The target is a protein of the C_GCAxxG_C_C family from a Clostridiales bacterium, and the sequence shown may be only one domain of it.

Target: MNQQKNRVYILESDALNCAQKVVSLFCEQCGIPQETALRIAHPFGGGLRAGEACGALAGALMIVGLTHGNPDPRTPEDRAACDVRAAEFSRRFKELNGHITCRDLLGIDTSVGENRALANAQGVFHSVCPSVIENTVRLLEELGYGE

The binder is an antibody Fv, with its heavy and light chains each numbered sequentially.

Starting design: VH: EVKLHQSGAELVNPGASVKISCKAPGYSYTGRWIEWVKQRPGHGLEWIGEISLDSGRTNYNEKFKDKATFTADTSSNTAYMQLSSLTSDDSAVYYCAKTAARYWGQGTTVTVSS VL: DIELTQSPSSMYASLGERVTITCKASQDIFGTINWFQQKPGKSPKTLIYHASKLKDGVPSRFSGSGSGQDYSLIISSLEFEDMGIYYCLQLYSRPRTFGGGTKLELK

Structure prediction before any mutation:
Amino acid sequence: MNQQKNRVYILESDALNCAQKVVSLFCEQCGIPQETALRIAHPFGGGLRAGEACGALAGALMIVGLTHGNPDPRTPEDRAACDVRAAEFSRRFKELNGHITCRDLLGIDTSVGENRALANAQGVFHSVCPSVIENTVRLLEELGYGE
Amino acid sequence: EVKLHQSGAELVNPGASVKISCKAPGYSYTGRWIEWVKQRPGHGLEWIGEISLDSGRTNYNEKFKDKATFTADTSSNTAYMQLSSLTSDDSAVYYCAKTAARYWGQGTTVTVSS
Amino acid sequence: DIELTQSPSSMYASLGERVTITCKASQDIFGTINWFQQKPGKSPKTLIYHASKLKDGVPSRFSGSGSGQDYSLIISSLEFEDMGIYYCLQLYSRPRTFGGGTKLELK
Repeated sequence: MNQQKNRVYILESDALNCAQKVVSLFCEQCGIPQETALRIAHPFGGGLRAGEACGALAGALMIVGLTHGNPDPRTPEDRAACDVRAAEFSRRFKELNGHITCRDLLGIDTSVGENRALANAQGVFHSVCPSVIENTVRLLEELGYGE
Repeated sequence: EVKLHQSGAELVNPGASVKISCKAPGYSYTGRWIEWVKQRPGHGLEWIGEISLDSGRTNYNEKFKDKATFTADTSSNTAYMQLSSLTSDDSAVYYCAKTAARYWGQGTTVTVSS
Repeated sequence: DIELTQSPSSMYASLGERVTITCKASQDIFGTINWFQQKPGKSPKTLIYHASKLKDGVPSRFSGSGSGQDYSLIISSLEFEDMGIYYCLQLYSRPRTFGGGTKLELK
């Protein structure tokens, strides 16, 4: 226990963003070192740094891509396994959380002006993001990702 | 090699309760849900529900919510299923599984005597 | 609940024969299906997950295919140790549901 990071340690981190939290839970099962996954996921926080797609959703779609993505597609069919699953995941995510964008989930666009400081002062990241991340991780596990 | 180890066979009287254990190996970040499955001849396989080894949260198949109760001991990485008010219909082999049923326990046979 | 209709319920096949077992879902399950084998008196052993991914340690003669509602398990060249009962299992939604099984026997 004390010599290994655990799920609670990752999910409760004040330093990791939503994309980093999701991808770091699943990345080693996909053959990607945790450091690499954290570096790739970093810019996807804050809705692509623009209040757009939720970082938790982005992190999950990275896992879908690592599992089903085709690195050398030659025909449209070669993309289908990943594309169909990614679209359905996004639809289920929206169903569970109400929105797919960071600004809509938080009720504030943290990429504009001083809104990030306001969001921090209001505790929005602590009141909204944990449940969105939990829903995202549970959905990945329900659909058979992990281990 | 992921191995789930279940408690041994049970012979029990009608109306009694039984508690089955399922011990998961080591720690992992994912696959923290233990699922339970019932198998009877002529009735196929039925998903009973699941429990999180982290939070203790449960999801029950509605068919079994008045029959089965799940608990977990996070420190020992062990899930439990209690079956109550046993009848002959509860005689079955019960499996635990993890990681969306990619890994299965060895099964626990429950026999309800008449 | 999502219903899985598995076919055939039983079959006889010869060593070296190509075997195909099918599973039809009552709705789109988006490739969220496992296949597992169970021998008499033994626990289930998962062969295929996410419709087409071979679990580590499973022989390459096993494969899975399909999309939408229609899925197949294929054994390219039957071996003696492949006798047993095969099941599909959907993991798209709760409750998780199983096919009725296919008993595979040597001809």

The site spans several helices and both ends of the target chain, from Arg7 near the beginning to Glu147 at the tail. All structures and binding effects here are predicted by computer, not measured in a laboratory.

Q: Heavy Arg32, in CDR-H1, packs against target Arg7. Would heavy Arg32Leu be a stronger or a weaker candidate for binding?

A: Weaker, the prediction suggests. The mutant cannot be placed reliably on the target. Arginines can stack their flat ends despite their like charges, and leucine may be a poor substitute for that.

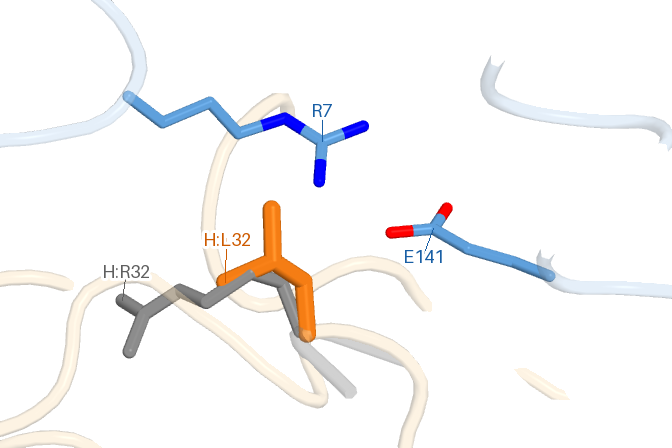
Heavy Arg32Leu is overlaid on the earlier pose near target Arg7 and Glu141, with the old side chain gray, the new one orange and target residues blue. Each close-up shows one of several predicted models, with close polar atoms joined by dashes; only those that persist from model to model count as bonds in the text.

Q: Heavy Ser28 hydrogen-bonds to target Glu147, heavy Trp33 packs against target Arg138 and Glu141 and bonds to the latter, and heavy Arg102 bonds to the backbone of target Gly144 and Gly146. Would heavy Ser28Tyr + Trp33His + Arg102Thr bind better or worse than the running best?

A: Worse, as modelled, with no dependable pose. All three heavy-chain loops cannot be judged from this: the mutations touch CDR-H1 and CDR-H3 together, and their effects are inseparable.

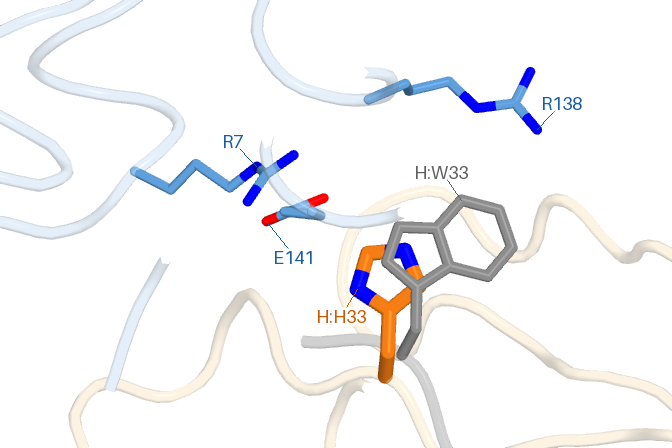
Heavy Trp33His is overlaid on the earlier pose near target Arg7, Arg138 and Glu141.

Q: Heavy Trp33 lies against target Arg138 and Glu141. Compare heavy Trp33Asn alone with the running best: which binds more tightly?

A: The running best is predicted to. The mutant's position on the target is uncertain. Asparagine can still form hydrogen bonds, but like histidine it is smaller than tryptophan, so the broad ring probably matters.

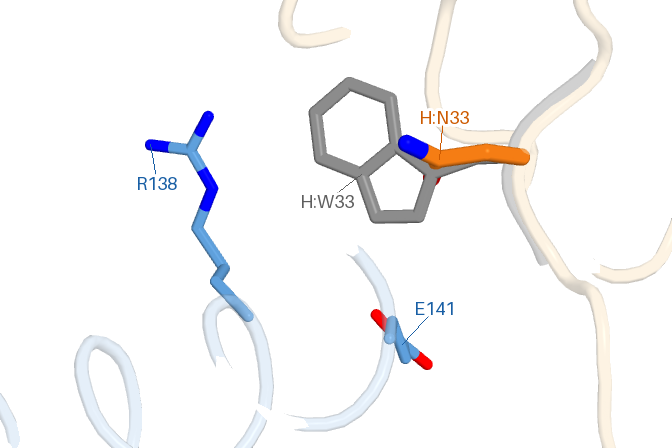
Heavy Trp33Asn is overlaid on the earlier pose near target Arg138 and Glu141.

Q: Light Thr32, in CDR-L1, rests against target Leu143. Would light Thr32Asn be a stronger or a weaker candidate?

A: Stronger, by prediction, and it becomes the running best. The asparagine only grazes target Leu143, and heavy Arg57 loses its salt bridge to target Glu134. These contacts do not explain the gain.

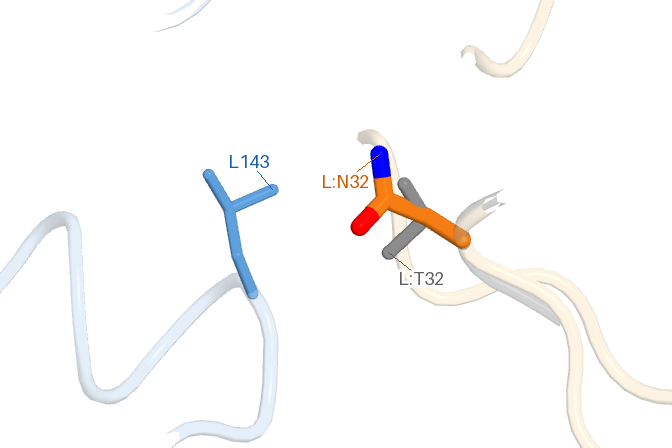
Light Thr32Asn is shown beside target Leu143.

Q: Light Ser52, in CDR-L2, has no steady target contact. Light Tyr92, in CDR-L3, hydrogen-bonds to target Glu88 and Arg91 and packs against Glu88 and Arg92. Would light Ser52Asp + Tyr92Phe bind better or worse than the running best?

A: Better, as computed, and both mutations carry forward. Light Asp52 also makes no lasting contact. Light Phe92 loses the hydroxyl's bonds but keeps its packing on target Glu88 and a backbone bond to target Arg92, while heavy Lys98 gains a bond to the backbone of target Glu147. The hydroxyl appears dispensable here, though neither mutation can be credited alone.

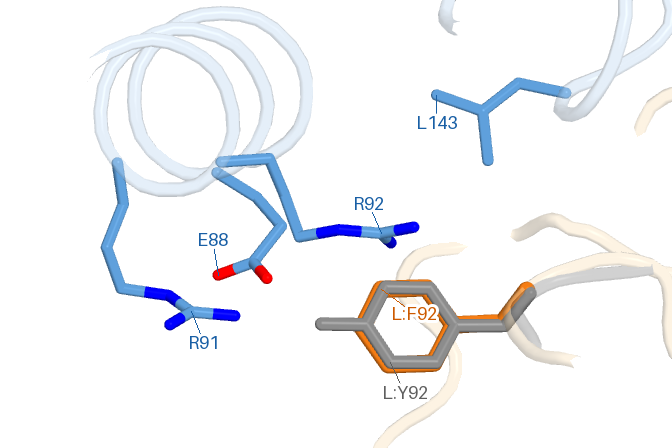
Light Tyr92Phe is shown among target Glu88, Arg91, Arg92 and Leu143.

Q: Heavy Tyr27 packs against target Lys5 and Asn6 and bonds to the Arg7 backbone, heavy Arg32 lies on target Arg7, and light Arg94 forms a salt bridge with target Glu142. Compare heavy Tyr27Asp + heavy Arg32Lys + light Arg94Tyr with the running best: which binds more tightly?

A: The running best, by a wide predicted margin. No reliable pose emerges. Removing a ring and two arginines plausibly loosens two separate parts of the interface at once.

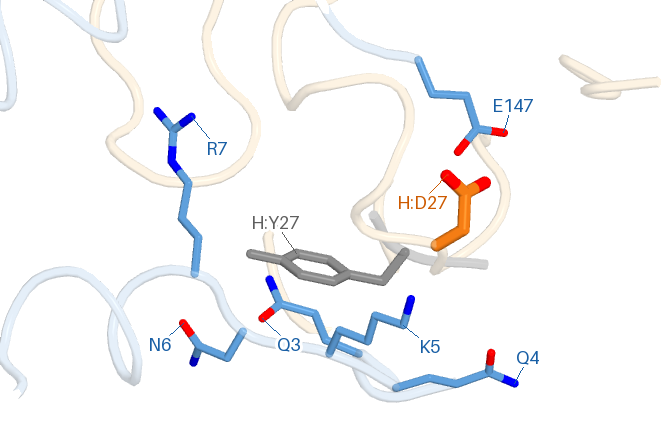
Heavy Tyr27Asp is overlaid on the earlier pose near target Lys5, Asn6, Arg7 and Glu147.

Q: Heavy Arg57, in CDR-H2, sits near the like charge of target Arg138, light Ile33 has no steady target contact, and light Phe92 packs against target Glu88. Would heavy Arg57Lys + light Ile33Leu + light Phe92Tyr be a stronger or a weaker candidate?

A: Neither; it seems equivalent in the model, and the running best stays. Heavy Lys57 and light Leu33 make no lasting contacts. Light Tyr92 regains its bonds to target Glu88 and Arg91, so either these add little or the other mutations offset them.

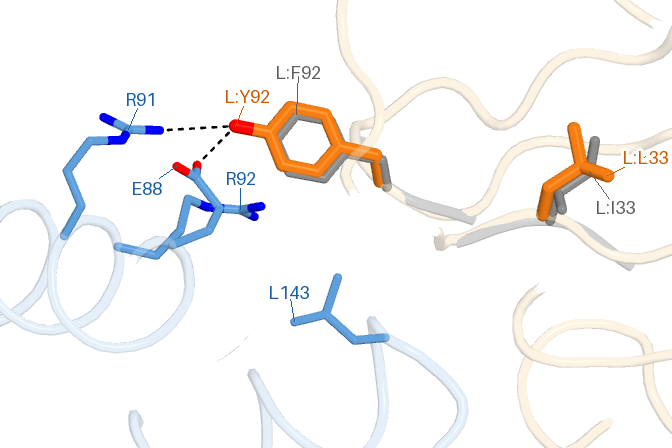
Light Phe92Tyr + Ile33Leu are shown with target Glu88, Arg91, Arg92 and Leu143.

Q: Heavy Ala101, in CDR-H3, has no steady target contact, light Asn32 grazes target Arg85 and Leu143, and light Phe92 lies on target Glu88. Would heavy Ala101Leu + light Asn32Thr + light Phe92Tyr bind better or worse than the running best?

A: Better, the model predicts, and this becomes the running best, with both light positions back to their starting residues. The pose shifts. Light Tyr92 bonds to target Arg91 and packs against target Arg92, while light Thr32 only brushes the surface. Heavy Tyr27 gains packing on target Arg7, and heavy Ser28 and Tyr29 gain bonds to target Glu147 and Gln4, respectively. Heavy Leu101 makes no lasting contact. It might reshape its loop, but it is not tested alone.

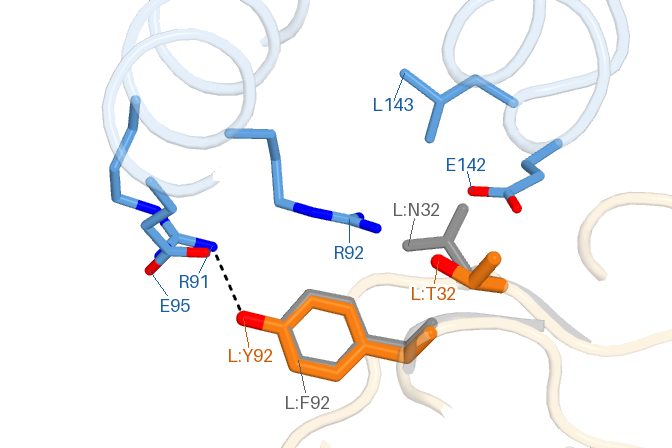
Light Phe92Tyr + Asn32Thr are shown near target Arg91, Arg92, Glu142 and Leu143, with the old binder overlaid on the new pose.

Q: Heavy Ser28 bonds to target Arg7 and Glu147. Heavy Tyr29 bonds to target Gln4 and Lys5 and packs against Asn6, Arg7, Ile10 and Leu25, while light Tyr92 meets target Arg91 and Arg92. Compare heavy Ser28Thr + heavy Tyr29Phe + light Tyr92Arg with the running best: which binds more tightly?

A: The running best is expected to, by far. Heavy Thr28 only skims target Arg7, and heavy Phe29 keeps most of the packing but loses the bonds to target Gln4 and Lys5. Light Arg92 forms salt bridges with target Glu88 and Glu95, yet sits near the positive target Arg92. Lost hydrogen bonds and repulsion may both contribute.

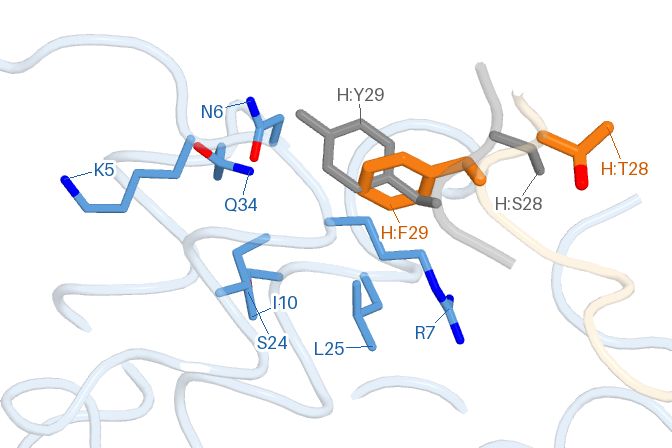
Heavy Tyr29Phe + Ser28Thr are shown with target Lys5, Asn6, Arg7, Ile10 and Leu25.

Q: Heavy Arg102 now bonds to the backbone of target Glu141 and Tyr145 and packs against Gly144. Would heavy Arg102Ser be a stronger or a weaker candidate?

A: Far weaker, by prediction, with no trustworthy pose. Backbone carbonyls exposed at the end of a helix suit a long, positive hydrogen-bond donor. Serine, like the threonine tried earlier, probably cannot reach them.

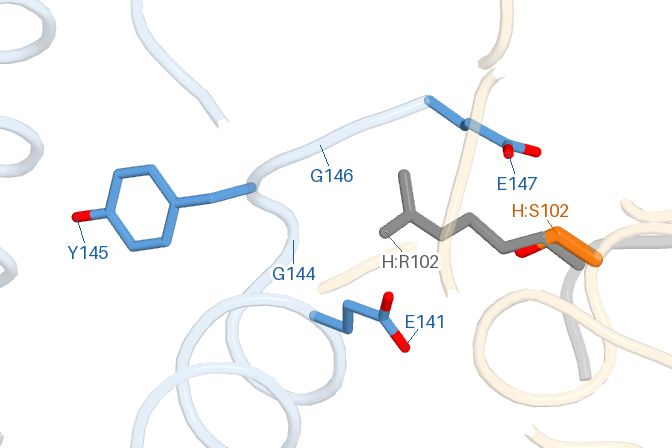
Heavy Arg102Ser is overlaid on the earlier pose near target Glu141, Gly144, Tyr145 and Glu147.

Q: Heavy Ser52 hydrogen-bonds to target Glu134, and heavy Tyr103 to the backbone of target Glu147. Would heavy Ser52Asn + Tyr103Arg bind better or worse than the running best?

A: Much worse, as modelled. Heavy Asn52 keeps the bond to target Glu134, but heavy Arg103 hardly reaches target Glu147, and heavy Ser28 and Tyr29 lose their bonds to target Glu147 and Gln4. New bonds elsewhere apparently fail to make up for the altered hold on the target's two ends.

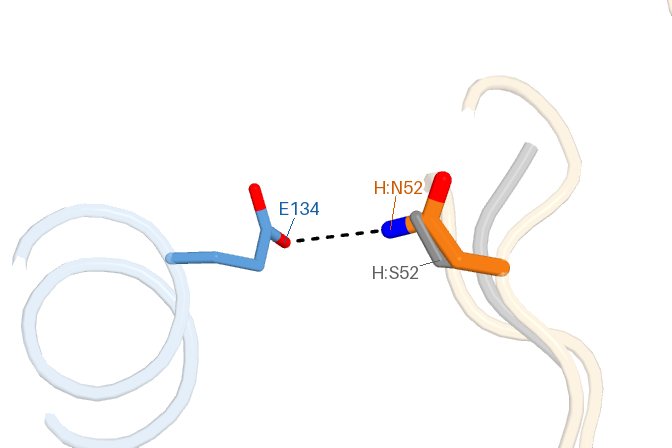
Heavy Ser52Asn is shown beside target Glu134.

Q: Heavy Ser52 bonds to target Glu134, heavy Asp54 forms a salt bridge with target Arg7, and light Tyr92 bonds to target Arg91. Compare heavy Ser52Leu + heavy Asp54Tyr + light Tyr92Arg with the running best: which binds more tightly?

A: The running best, by a large computed margin. Heavy Leu52 packs against target Glu134 but cannot bond to it, and heavy Tyr54 gives up the salt bridge. Light Arg92 again pairs with target Glu88 and Glu95, now close to both Arg91 and Arg92. Any of these changes could be costly.

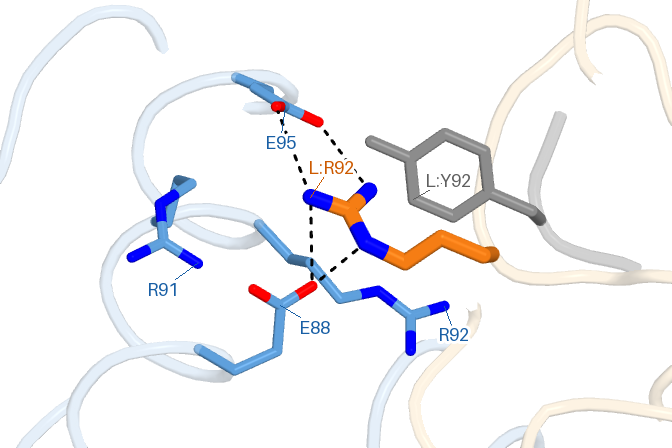
Light Tyr92Arg is shown among target Glu88, Arg91, Arg92 and Glu95.

Q: Heavy Tyr27 packs against target Asn6 and Arg7 and bonds to the Arg7 backbone, while heavy Asp54 pairs with that arginine's charge. Would heavy Tyr27Ser + Asp54Gly be a stronger or a weaker candidate?

A: Much weaker, the model suggests. Neither small residue keeps a steady contact, and heavy Ser28 and Tyr29 lose hydrogen bonds too. Taking two partners from target Arg7 likely loosens the whole patch.

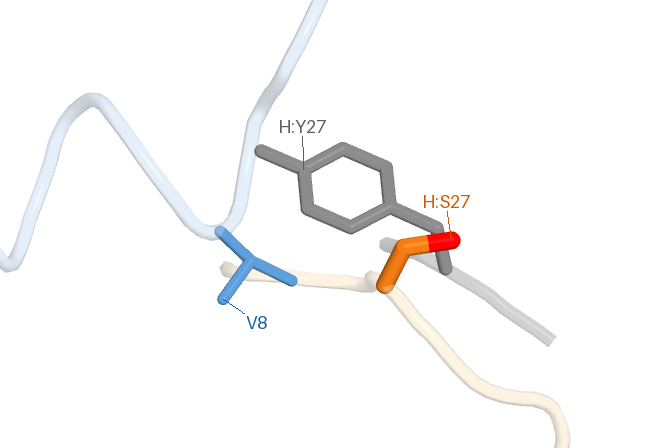
Heavy Tyr27Ser is shown near target Val8, with the old binder overlaid on the new pose.

Q: Light Arg94, in CDR-L3, forms a salt bridge with target Glu142 but lies near the positive target Arg138. Would light Arg94Met bind better or worse than the running best?

A: Far worse, by prediction. Methionine loses the bridge and only brushes target Arg138, and heavy Tyr27 and Ser28 lose contacts across the interface. The bridge seems to outweigh the nearby repulsion and may help hold the pose.

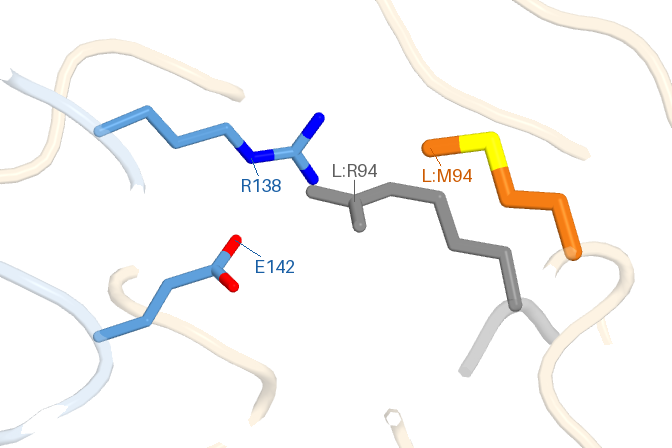
Light Arg94Met is shown with target Arg138 and Glu142.

The best design overall comes from the heavy Ala101Leu + light Asn32Thr + light Phe92Tyr mutant. It has a confidently modelled interface and is predicted to bind far better than the start. Only heavy Ala101Leu and light Ser52Asp distinguish it from the starting design. Neither touches the target steadily, so their influence is presumably indirect.

Final design: VH: EVKLHQSGAELVNPGASVKISCKAPGYSYTGRWIEWVKQRPGHGLEWIGEISLDSGRTNYNEKFKDKATFTADTSSNTAYMQLSSLTSDDSAVYYCAKTALRYWGQGTTVTVSS VL: DIELTQSPSSMYASLGERVTITCKASQDIFGTINWFQQKPGKSPKTLIYHADKLKDGVPSRFSGSGSGQDYSLIISSLEFEDMGIYYCLQLYSRPRTFGGGTKLELK

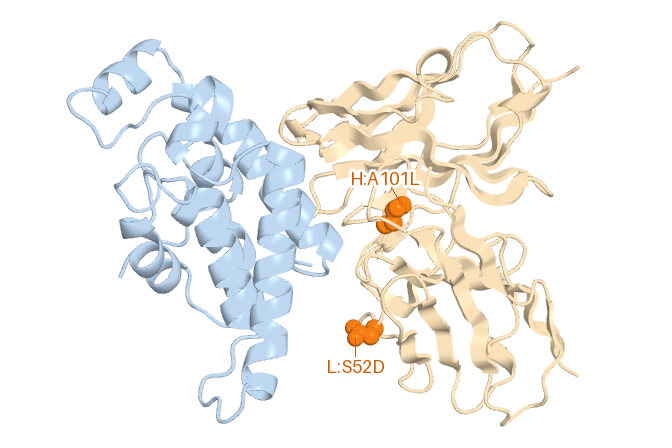
The final complex is shown with the target pale blue, the binder pale orange and the side chains that differ from the start as orange spheres.

For this target, the predictions favor a long positive side chain at heavy 102 for the backbone around target Gly144, and another at light 94 for target Glu142. They also favor tryptophan at heavy 33 against target Arg138, and arginine at heavy 32 against target Arg7. Each of these four is supported by a single-mutation test.

The combined mutations suggest, less firmly, keeping tyrosines at heavy 27 and 29 and an acid at heavy 54 around target Arg7. They likewise support heavy Ser28 and Tyr103 at target Glu147, heavy Ser52 at target Glu134, and either tyrosine or phenylalanine at light 92. The changes to avoid are shrinking the large contact residues, removing their charges, and probably placing arginine at light 92, where the new salt bridges come with positive neighbors.